# Reading an antibody interface on a bacterial DUF1905 protein

The surface this antibody Fv covers belongs to a bacterial DUF1905 domain-containing protein. On one side, strands and a short turn display a hydrophobic patch with a glutamate at its edge. Beside it runs a polar, lysine-bearing loop.

Target sequence: VLKMPQVVCSVGEIFPGMHCLWVPDETVNSFGKQKRVIATAAKLQWHCAFNKSKTHGYYIYLNKEKFKELNLKNGSKIKIDFKADTTDLQ

Starting Fv: VH: EVQLQQSGAELVRPGALVKLSCKASGFSITSFGMHWVKQRPEQGLEWIGWIHLRKGKIIYDPRFRGKASITADTSSNTAYLQLSSLTSEDAAVYYCATGSEHDRTIGAYWGQGTTLTVSA VL: DIQMTQSPSSLFASLGGKVTITCKASQDIDEDLAWFQHKPGKGPRLLIHYTDNLMPGIPSRFSGSGSGRDYSFSISNLEPEDIATYYCLQDYDGVTFGGGTKLEIK

A model of the two together, with the target as the first chain:
């Protein structure tokens, strides 16, 4: 299996109490118009979507359970694998 | 957990000055900006301005320059809106709202509102 | 000053139904458009920002779309708690709000 580089994302707090992972622009652009993705970090895998910040690029929300389980704090860096989420949009 | 608690209703006379407060809990006001918004039934919602202490910025809508003064106190984690030279046009409900960490995107959380009545 | 024209000013709809609200800006606002819910006696609640970024905790039956000057907001599978007034807001240059849409459910 080809070794694919994981993406380094920074942990942030886009709004009070709402943690996120900042995703490099080049990573998001590589998905074209596909906003829905599956993120994998350590043993966790989840569905999410790229969101655009006006001035700070792209992010995905990180719920409180994943924030805790991944033992993160604001400013942490974490490696994420993204793949397109091709499940049906309703 | 994240809450904005606004001060109680005010009844004031024309020409007076009033200072409204918005106390934040569950986060630091320094790290996220704070917006103030005026609501009158027939005029809708009007943005007054925004303060972000970490960025050292205070921005007002031009229509409120000279009328409104926005300040904040990090020790009490409270933002303030001061309104001067009050007239009947200032009678309204005033809301505070959080911003985002990086820009002035108006906010996920809003206070409950403070009613200001101006009576001769 | 950027004016936001929100339509309609009021709506009546049935439980389980779908409604759509629109906002038109007086100029291109580069998708800097948010949607808020406001119920009497409570502060407004942000539902969607930057056109289609659904806030955490907001049900997926809420959605937004648009570009340039033209934006829309929809609620599907209407529930009683959706009775409220809805506002759009631009923050591209200053901040201005739409006139609001009062939603009532029969």
């Amino acid at each position: 299996v080809l070794k694919m580089p994981q993406v380094v994302c920074s942990v942030g707090e886009i709004f009070p109490g709402m943690h996120c992972l900042w995703v490099p622009d080049e990573t998001v652009n590589s998905f074209g118009k596909q906003k829905r993705v599956i993120a994998t970090a350590a043993k966790l895998q989840w569905h999410c979507a790229f969101n655009k910040s006006k001035t700070h690029g792209y992010y995905i929300y990180l719920n409180k359970e994943k924030f805790k389980e991944l033992n993160l704090k604001n400013g942490s860096k974490i490696k994420i694998d993204f793949k397109a989420d091709t499940t049906d949009l309703q | 957990e994240v809450q904005l608690q606004q001060s109680g209703a005010e009844l004031v006379r024309p020409g007076a000055l009033v200072k409204l407060s918005c106390k934040a809990s569950g986060f630091s006001i320094t790290s996220f900006g704070m917006h103030w918004v005026k609501q009158r039934p027939e005029q809708g919602l009007e943005w007054i301005g925004w303060i972000h202490l970490r960025k050292g910025k205070i921005i007002y809508d031009p229509r409120f320059r000279g009328k409104a003064s926005i300040t904040a106190d990090t020790s009490s984690n409270t933002a303030y809106l001061q309104l001067s030279s009050l007239t009947s046009e200032d009678a309204a409900v005033y809301y505070c709202a959080t911003g985002s960490e990086h820009d002035r995107t108006i906010g996920a959380y809003w206070g409950q509102g403070t009613t200001l009545t101006v009576s001769a | 000053d950027i004016q936001m024209t929100q339509s309609p000013s009021s709506l009546f709809a049935s439980l389980g139904g779908k409604v759509t609200i629109t906002c038109k800006a007086s100029q291109d606002i580069d998708e800097d458009l948010a949607w808020f819910q406001h119920k009497p006696g409570k502060g407004p609640r942000l539902l969607i920002h930057y056109t289609d970024n659904l806030m955490p905790g907001i049900p997926s039956r809420f959605s937004g779309s648009g570009s340039g000057r033209d934006y829309s907001f929809s609620i599907s599978n209407l529930e009683p708690e959706d009775i409220a007034t809805y506002y759009c807001l631009q923050d591209y240059d200053g901040v201005t709000f739409g006139g609001g849409t009062k939603l009532e459910i029969k």

All structures and outcomes here are computed, and none has been confirmed by experiment. Binder residues are labelled VH or VL, and unlabelled residues are the target's. Numbering runs sequentially along each chain and follows no antibody scheme. Each trial alters the baseline, the best design so far, and is compared with it.

## CDR-H3 along the target's strand

The first trial, VH F32Y/S100G/E101F/D103F, gives a poorer predicted binder. VH Tyr32 in CDR-H1 makes a hydrogen bond to target Glu13 but gives up the old ring's contact with Phe15, which VH Gly100 now only grazes. VH Phe101 keeps a backbone hydrogen bond to Ile14 and rests against Ile14 and His56, while VH Phe103 loses the aspartate's bond to Thr55 and finds no steady partner. The losses may outweigh the gains, although no single change can be blamed. The starting design remains the baseline.

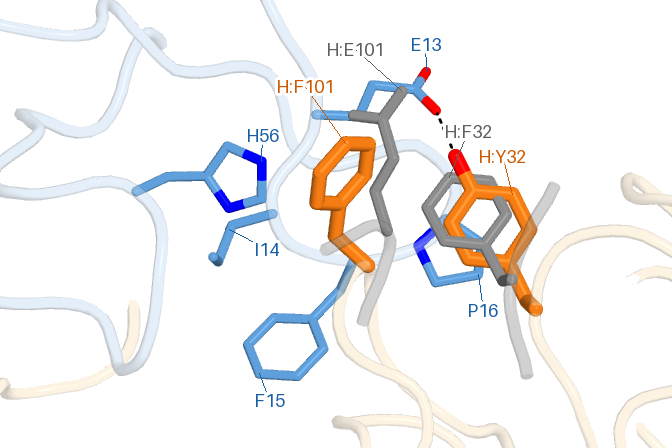
VH F32Y/E101F near target Glu13, Ile14, Phe15, Pro16 and His56, with old side chains in gray, new ones in orange and target residues in blue. Here and below, any dashes link polar atoms that lie close in one sampled model; the text goes by what most predictions agree on, which may be fewer bonds.

VH A108L leaves predicted binding about the same. Leucine lies against target Met18 just as alanine does, while VH Tyr109 loses its contact with that methionine and VH Asp103 lets go of Thr55. The extra hydrophobic bulk seems to bring no net benefit, and the change is not kept.

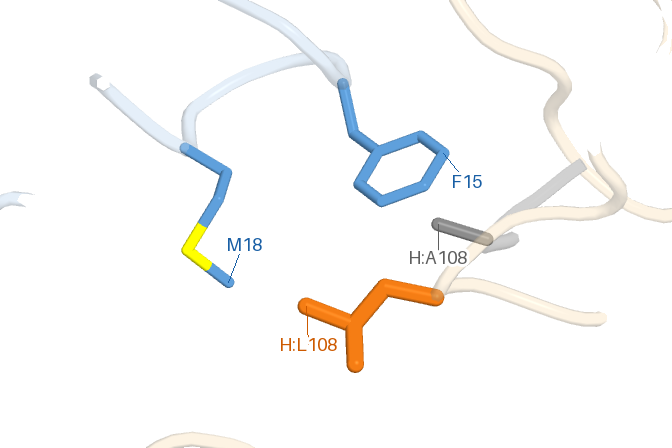
VH A108L beside target Phe15 and Met18.

VH E101R is predicted to stabilize the complex. The original glutamate holds the target only through a backbone hydrogen bond with Ile14. Arginine preserves that bond and adds both a salt bridge to Glu13 and a hydrogen bond to its backbone. Offering this acidic residue a positive partner probably explains the gain. Nearby, VH Asp103 shifts from Thr55 to the backbone of Lys54. This design becomes the baseline.

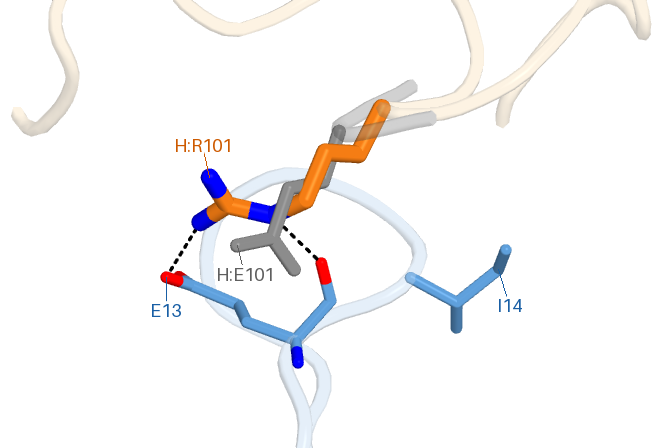
VH E101R with target Glu13 and Ile14.

Combining VH H102Y/A108G with VL Y92K/D93S yields a better predicted binder. Like the histidine before it, VH Tyr102 sits against target Trp22 and His56, but the larger ring also reaches Glu13 and Ile14, and the residue hydrogen-bonds to the Glu13 backbone. VH Gly108 gives up contact with Met18. In CDR-L3, where neither old residue has a steady partner, VL Lys92 only brushes Lys54 and VL Ser93 stays uninvolved. The tyrosine looks the likeliest contributor, but this trial does not isolate it. All four changes carry forward.

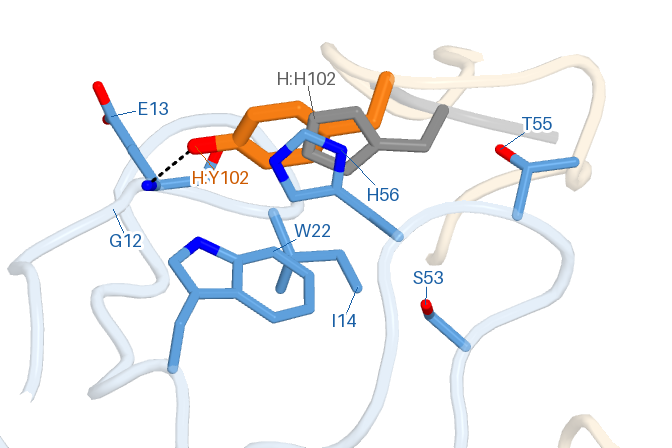
VH H102Y among target Glu13, Ile14, Trp22, Thr55 and His56.

With VH G99E, the complex is predicted to be more stable. Glycine here skims target Ile14, Phe15 and Pro16, and glutamate only skims Phe15, so direct contacts do not explain the gain. The neighbours do adjust: VH Ser100 trades a hydrogen bond to Ile14 for packing, the VH Tyr102 backbone bonds to Thr55, and VH Asp103 bonds to Ser53. The glutamate may act by altering how the loop sits. It joins the baseline.

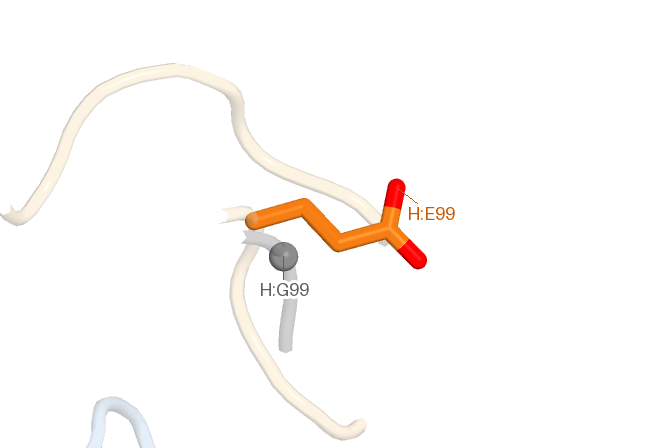
VH G99E, with no target residue close enough to be drawn.

## The lysine-bearing loop and the hydrophobic patch

VH F27W/T98I/D103Y together with VL N53D makes a far poorer predicted binder. In the baseline, VH Phe27 leans on target Pro16, VH Thr98 lies at the fringe of Phe15, VH Asp103 bonds along the loop from Ser53 to Thr55, and VL Asn53 engages Asn51 and the Lys52 backbone. The variant cannot be placed reliably on the target, so its contacts are unknown and this trial alone singles out no cause. None of the changes is retained.

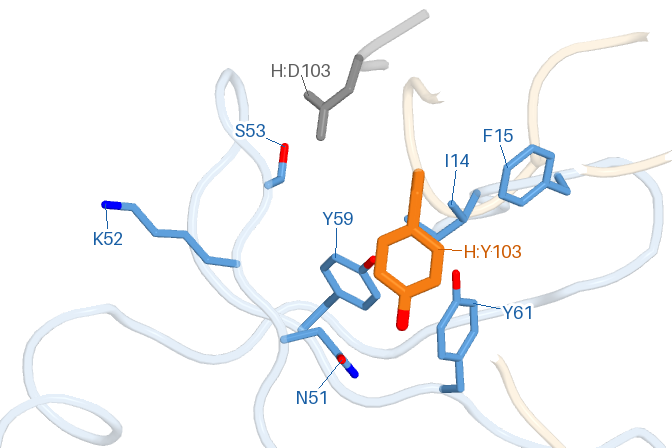
VH D103Y laid onto the baseline's pose, with target residues including Asn51, Lys52, Ser53 and Tyr59.

VL N53E is predicted to destabilize the complex greatly. Glutamate keeps this CDR-L2 position's contact with target Asn51 and its hydrogen bond to the Lys52 backbone. Elsewhere, VL Tyr50 comes away from Lys52 and the VH Asp103 backbone loses its bond to Lys54. These modest shifts hardly account for so large a drop. One possibility is that the added charge sits badly beside VL Asp52, which already pairs with Lys35. Nearby lysines evidently do not guarantee that an acid will help, and the asparagine stays.

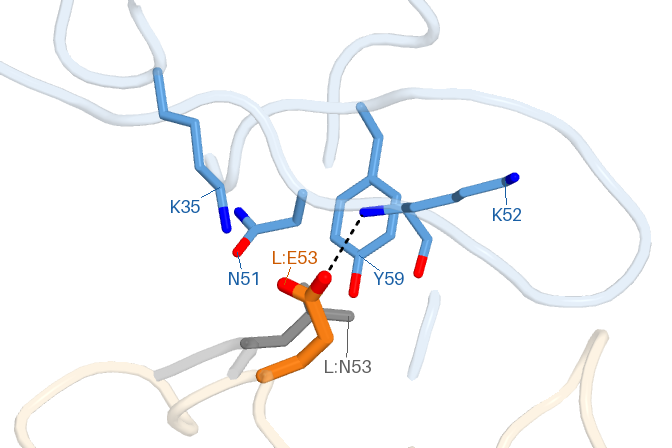
VL N53E near target Lys35, Asn51, Lys52 and Tyr59.

The VH G108Y variant is a poorer predicted binder. Tyrosine presses against target Phe15 and Met18, which glycine scarcely reaches. However, VH Tyr109 and VL Met55 both lose Met18, and VH Ser100 loses Ile14. The ring seems to displace residues that already cover the patch. Since leucine is neutral here in the starting design, the position may tolerate moderate bulk without rewarding it. Glycine remains in the baseline.

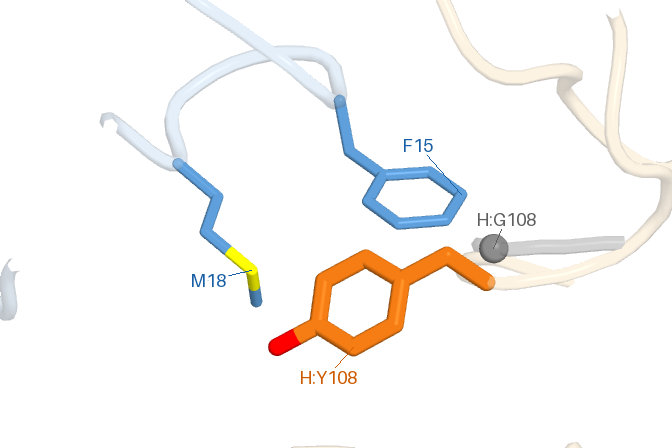
VH G108Y beside target Phe15 and Met18.

In CDR-L3, VL D91W is predicted to destabilize the complex. The aspartate is in marginal contact with target Lys54, whereas tryptophan finds no lasting contact at all. Lys54 gains a salt bridge with VL Asp30, but it also ends up near the like charge of VL Lys92 and loses its bond to the VH Asp103 backbone. Less favorable surroundings for this lysine may be the cost, and the change is dropped.

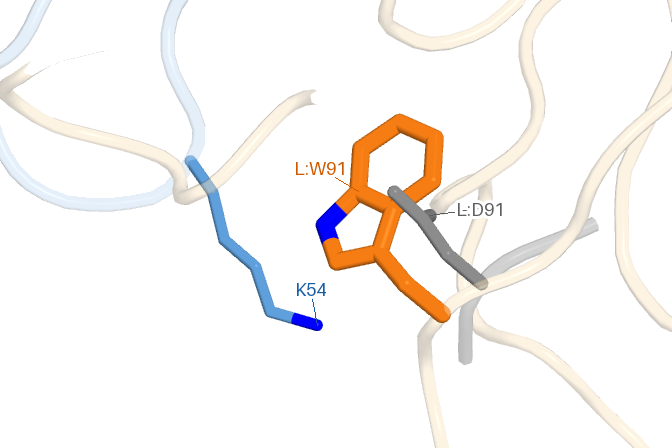
VL D91W with target Lys54.

VH T105M makes little difference to predicted stability. Methionine takes over threonine's contact with target Phe15, VH Thr98 and VH Tyr109 also settle against that ring, and VL Asn53 gains a hydrogen bond to Lys35. Added contacts do not always mean a better design, and the baseline keeps its threonine.

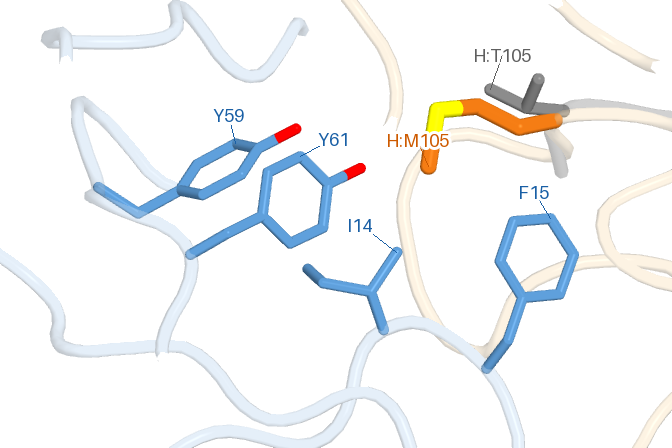
VH T105M near target Ile14, Phe15, Tyr59 and Tyr61.

## The middle of CDR-H3

VH R54K/R101G/Y102H/G108P produces a much poorer predicted binder. VH position 54 has no steady contact with either side chain. VH Gly101 keeps the backbone bond to target Ile14 but loses arginine's hold on Glu13. VH His102 also loses Glu13, although it stays against Ile14, Trp22 and His56 and hydrogen-bonds to the last of these. VH Pro108 meets Phe15 and Met18, while VH Thr105 slips off Phe15. Releasing Glu13 is a plausible cause, though proline could also distort the loop. The baseline stands.

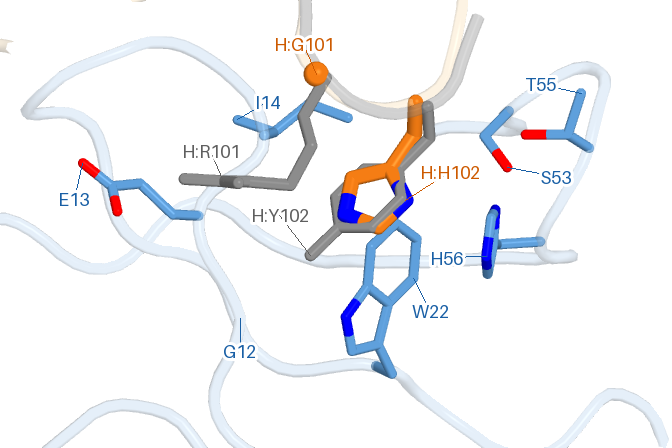
VH R101G/Y102H among target Glu13, Ile14, Trp22, Thr55 and His56.

VH T98P/R101Y with VL D32Y/D91G is predicted to destabilize the complex severely. VH Tyr101 retains the backbone bond to target Ile14 but no longer engages Glu13. VL Tyr32 still lies against Lys54 but lacks the aspartate's salt bridge, and VL Gly91 loses a faint contact with the same lysine. VH Pro98 picks up Pro16, while VH Tyr102 loses its hydrogen bonds to Glu13 and Thr55. Removing charge pairs on both sides of the site probably matters, though the effects cannot be separated. These changes are discarded.

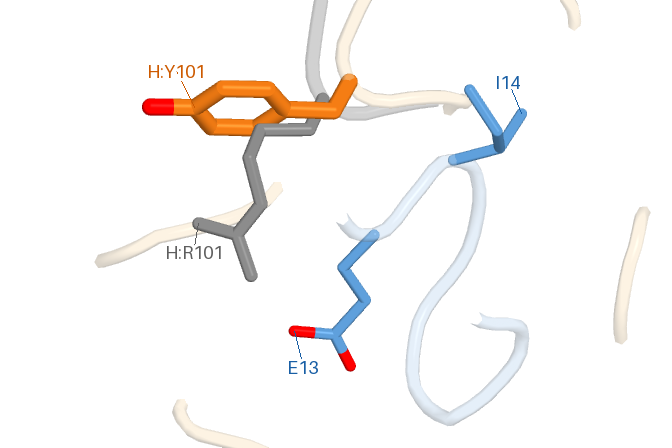
VH R101Y with target Glu13 and Ile14.

On its own, VH D103Y gives a far poorer predicted binder. Aspartate hydrogen-bonds to the side chains of target Ser53 and Thr55 and to the backbone of Lys54 and Thr55. With tyrosine, no dependable binding arrangement emerges. A compact carboxylate can accept bonds from closely spaced hydroxyl and amide groups, which a bulky ring presumably cannot match. This change could by itself explain the result of the earlier combination containing it, and it is not adopted.

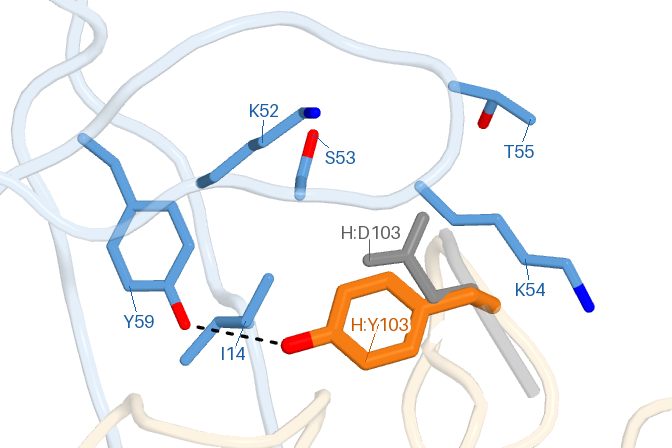
VH D103Y with target residues including Lys52, Ser53, Lys54 and Thr55.

VH D103P is predicted to destabilize the complex sharply. Proline touches target Lys54 but makes none of the aspartate's hydrogen bonds, having neither a polar side chain nor a backbone NH. VH Arg101 also loses its links to Glu13. That residues as different as proline and tyrosine both fare so badly suggests that the lost polar network matters, beyond any question of size. Aspartate stays.

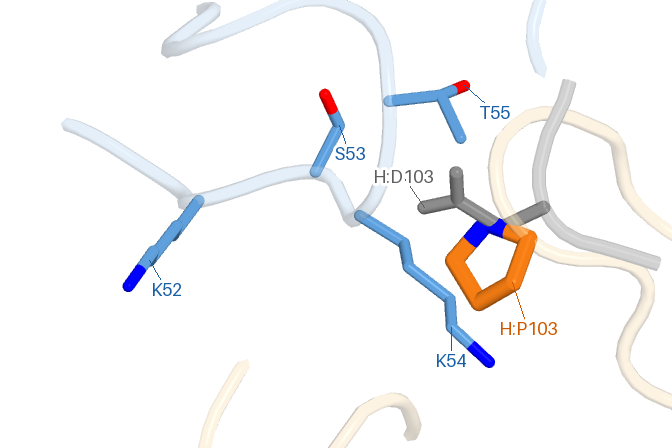
VH D103P beside target Lys52, Ser53, Lys54 and Thr55.

## The CDR-L2 rim

Predicted binding is essentially unchanged by VL P56V. Valine covers target Met18 and Tyr61 as proline does and also reaches Asn63, while VL Met55 gains contact with Tyr61. Either small nonpolar residue seems adequate, and the baseline keeps proline.

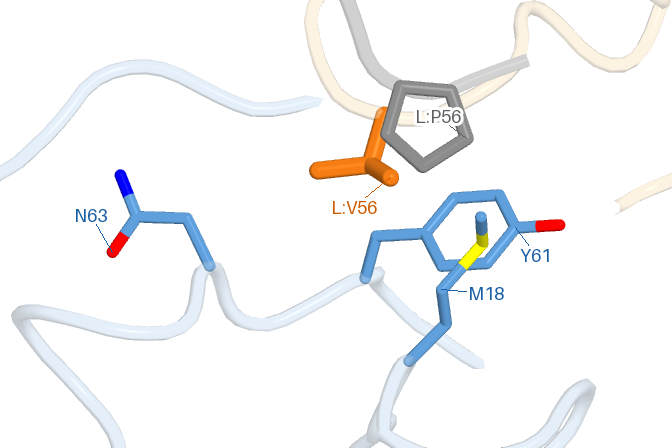
VL P56V near target Met18, Tyr61 and Asn63.

## The interface as a whole

The best design carries VH G99E/E101R/H102Y/A108G and VL Y92K/D93S. It is a far better predicted binder than the starting Fv, with moderate confidence in its modelled interface.

Final Fv: VH: EVQLQQSGAELVRPGALVKLSCKASGFSITSFGMHWVKQRPEQGLEWIGWIHLRKGKIIYDPRFRGKASITADTSSNTAYLQLSSLTSEDAAVYYCATESRYDRTIGGYWGQGTTLTVSA VL: DIQMTQSPSSLFASLGGKVTITCKASQDIDEDLAWFQHKPGKGPRLLIHYTDNLMPGIPSRFSGSGSGRDYSFSISNLEPEDIATYYCLQDKSGVTFGGGTKLEIK

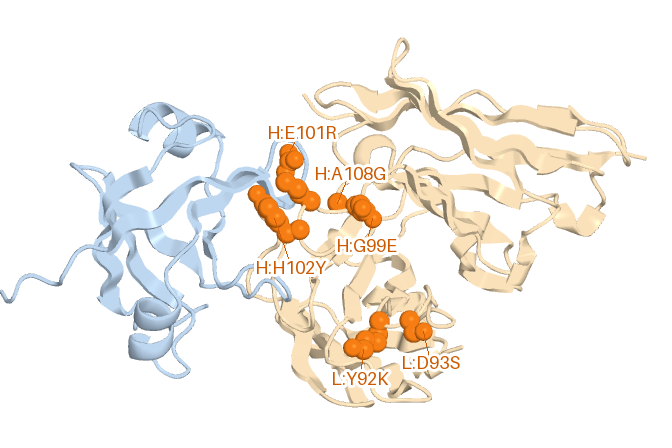
The whole final complex, with the target in pale blue, the binder in pale orange and side chains that differ from the start as orange spheres.

The predictions favor a CDR-H3 that spans the target's strand and its polar loop. That means arginine at VH 101 to pair with Glu13, and aspartate at VH 103 to bond with Ser53 through Thr55. Between them, VH 102 sets a ring against Trp22 and His56, with tyrosine supported only as part of a combination. Glutamate is favored over glycine at VH 99, apparently for indirect reasons. Around this core, VH Phe27, VH Phe32, VH Tyr109 and VL Met55 cover the patch formed by Phe15, Pro16 and Met18, while VL Asp32 and VL Asp52 pair with Lys54 and Lys35, respectively.

The predictions disfavor tyrosine or proline at VH 103, glutamate at VL 53, tryptophan at VL 91, tyrosine at VH 108, and combinations that strip away the salt bridges. Adding bulk around the hydrophobic patch is neutral at best, so the favored binder keeps that patch covered and matches the charges and hydrogen bonds on either side.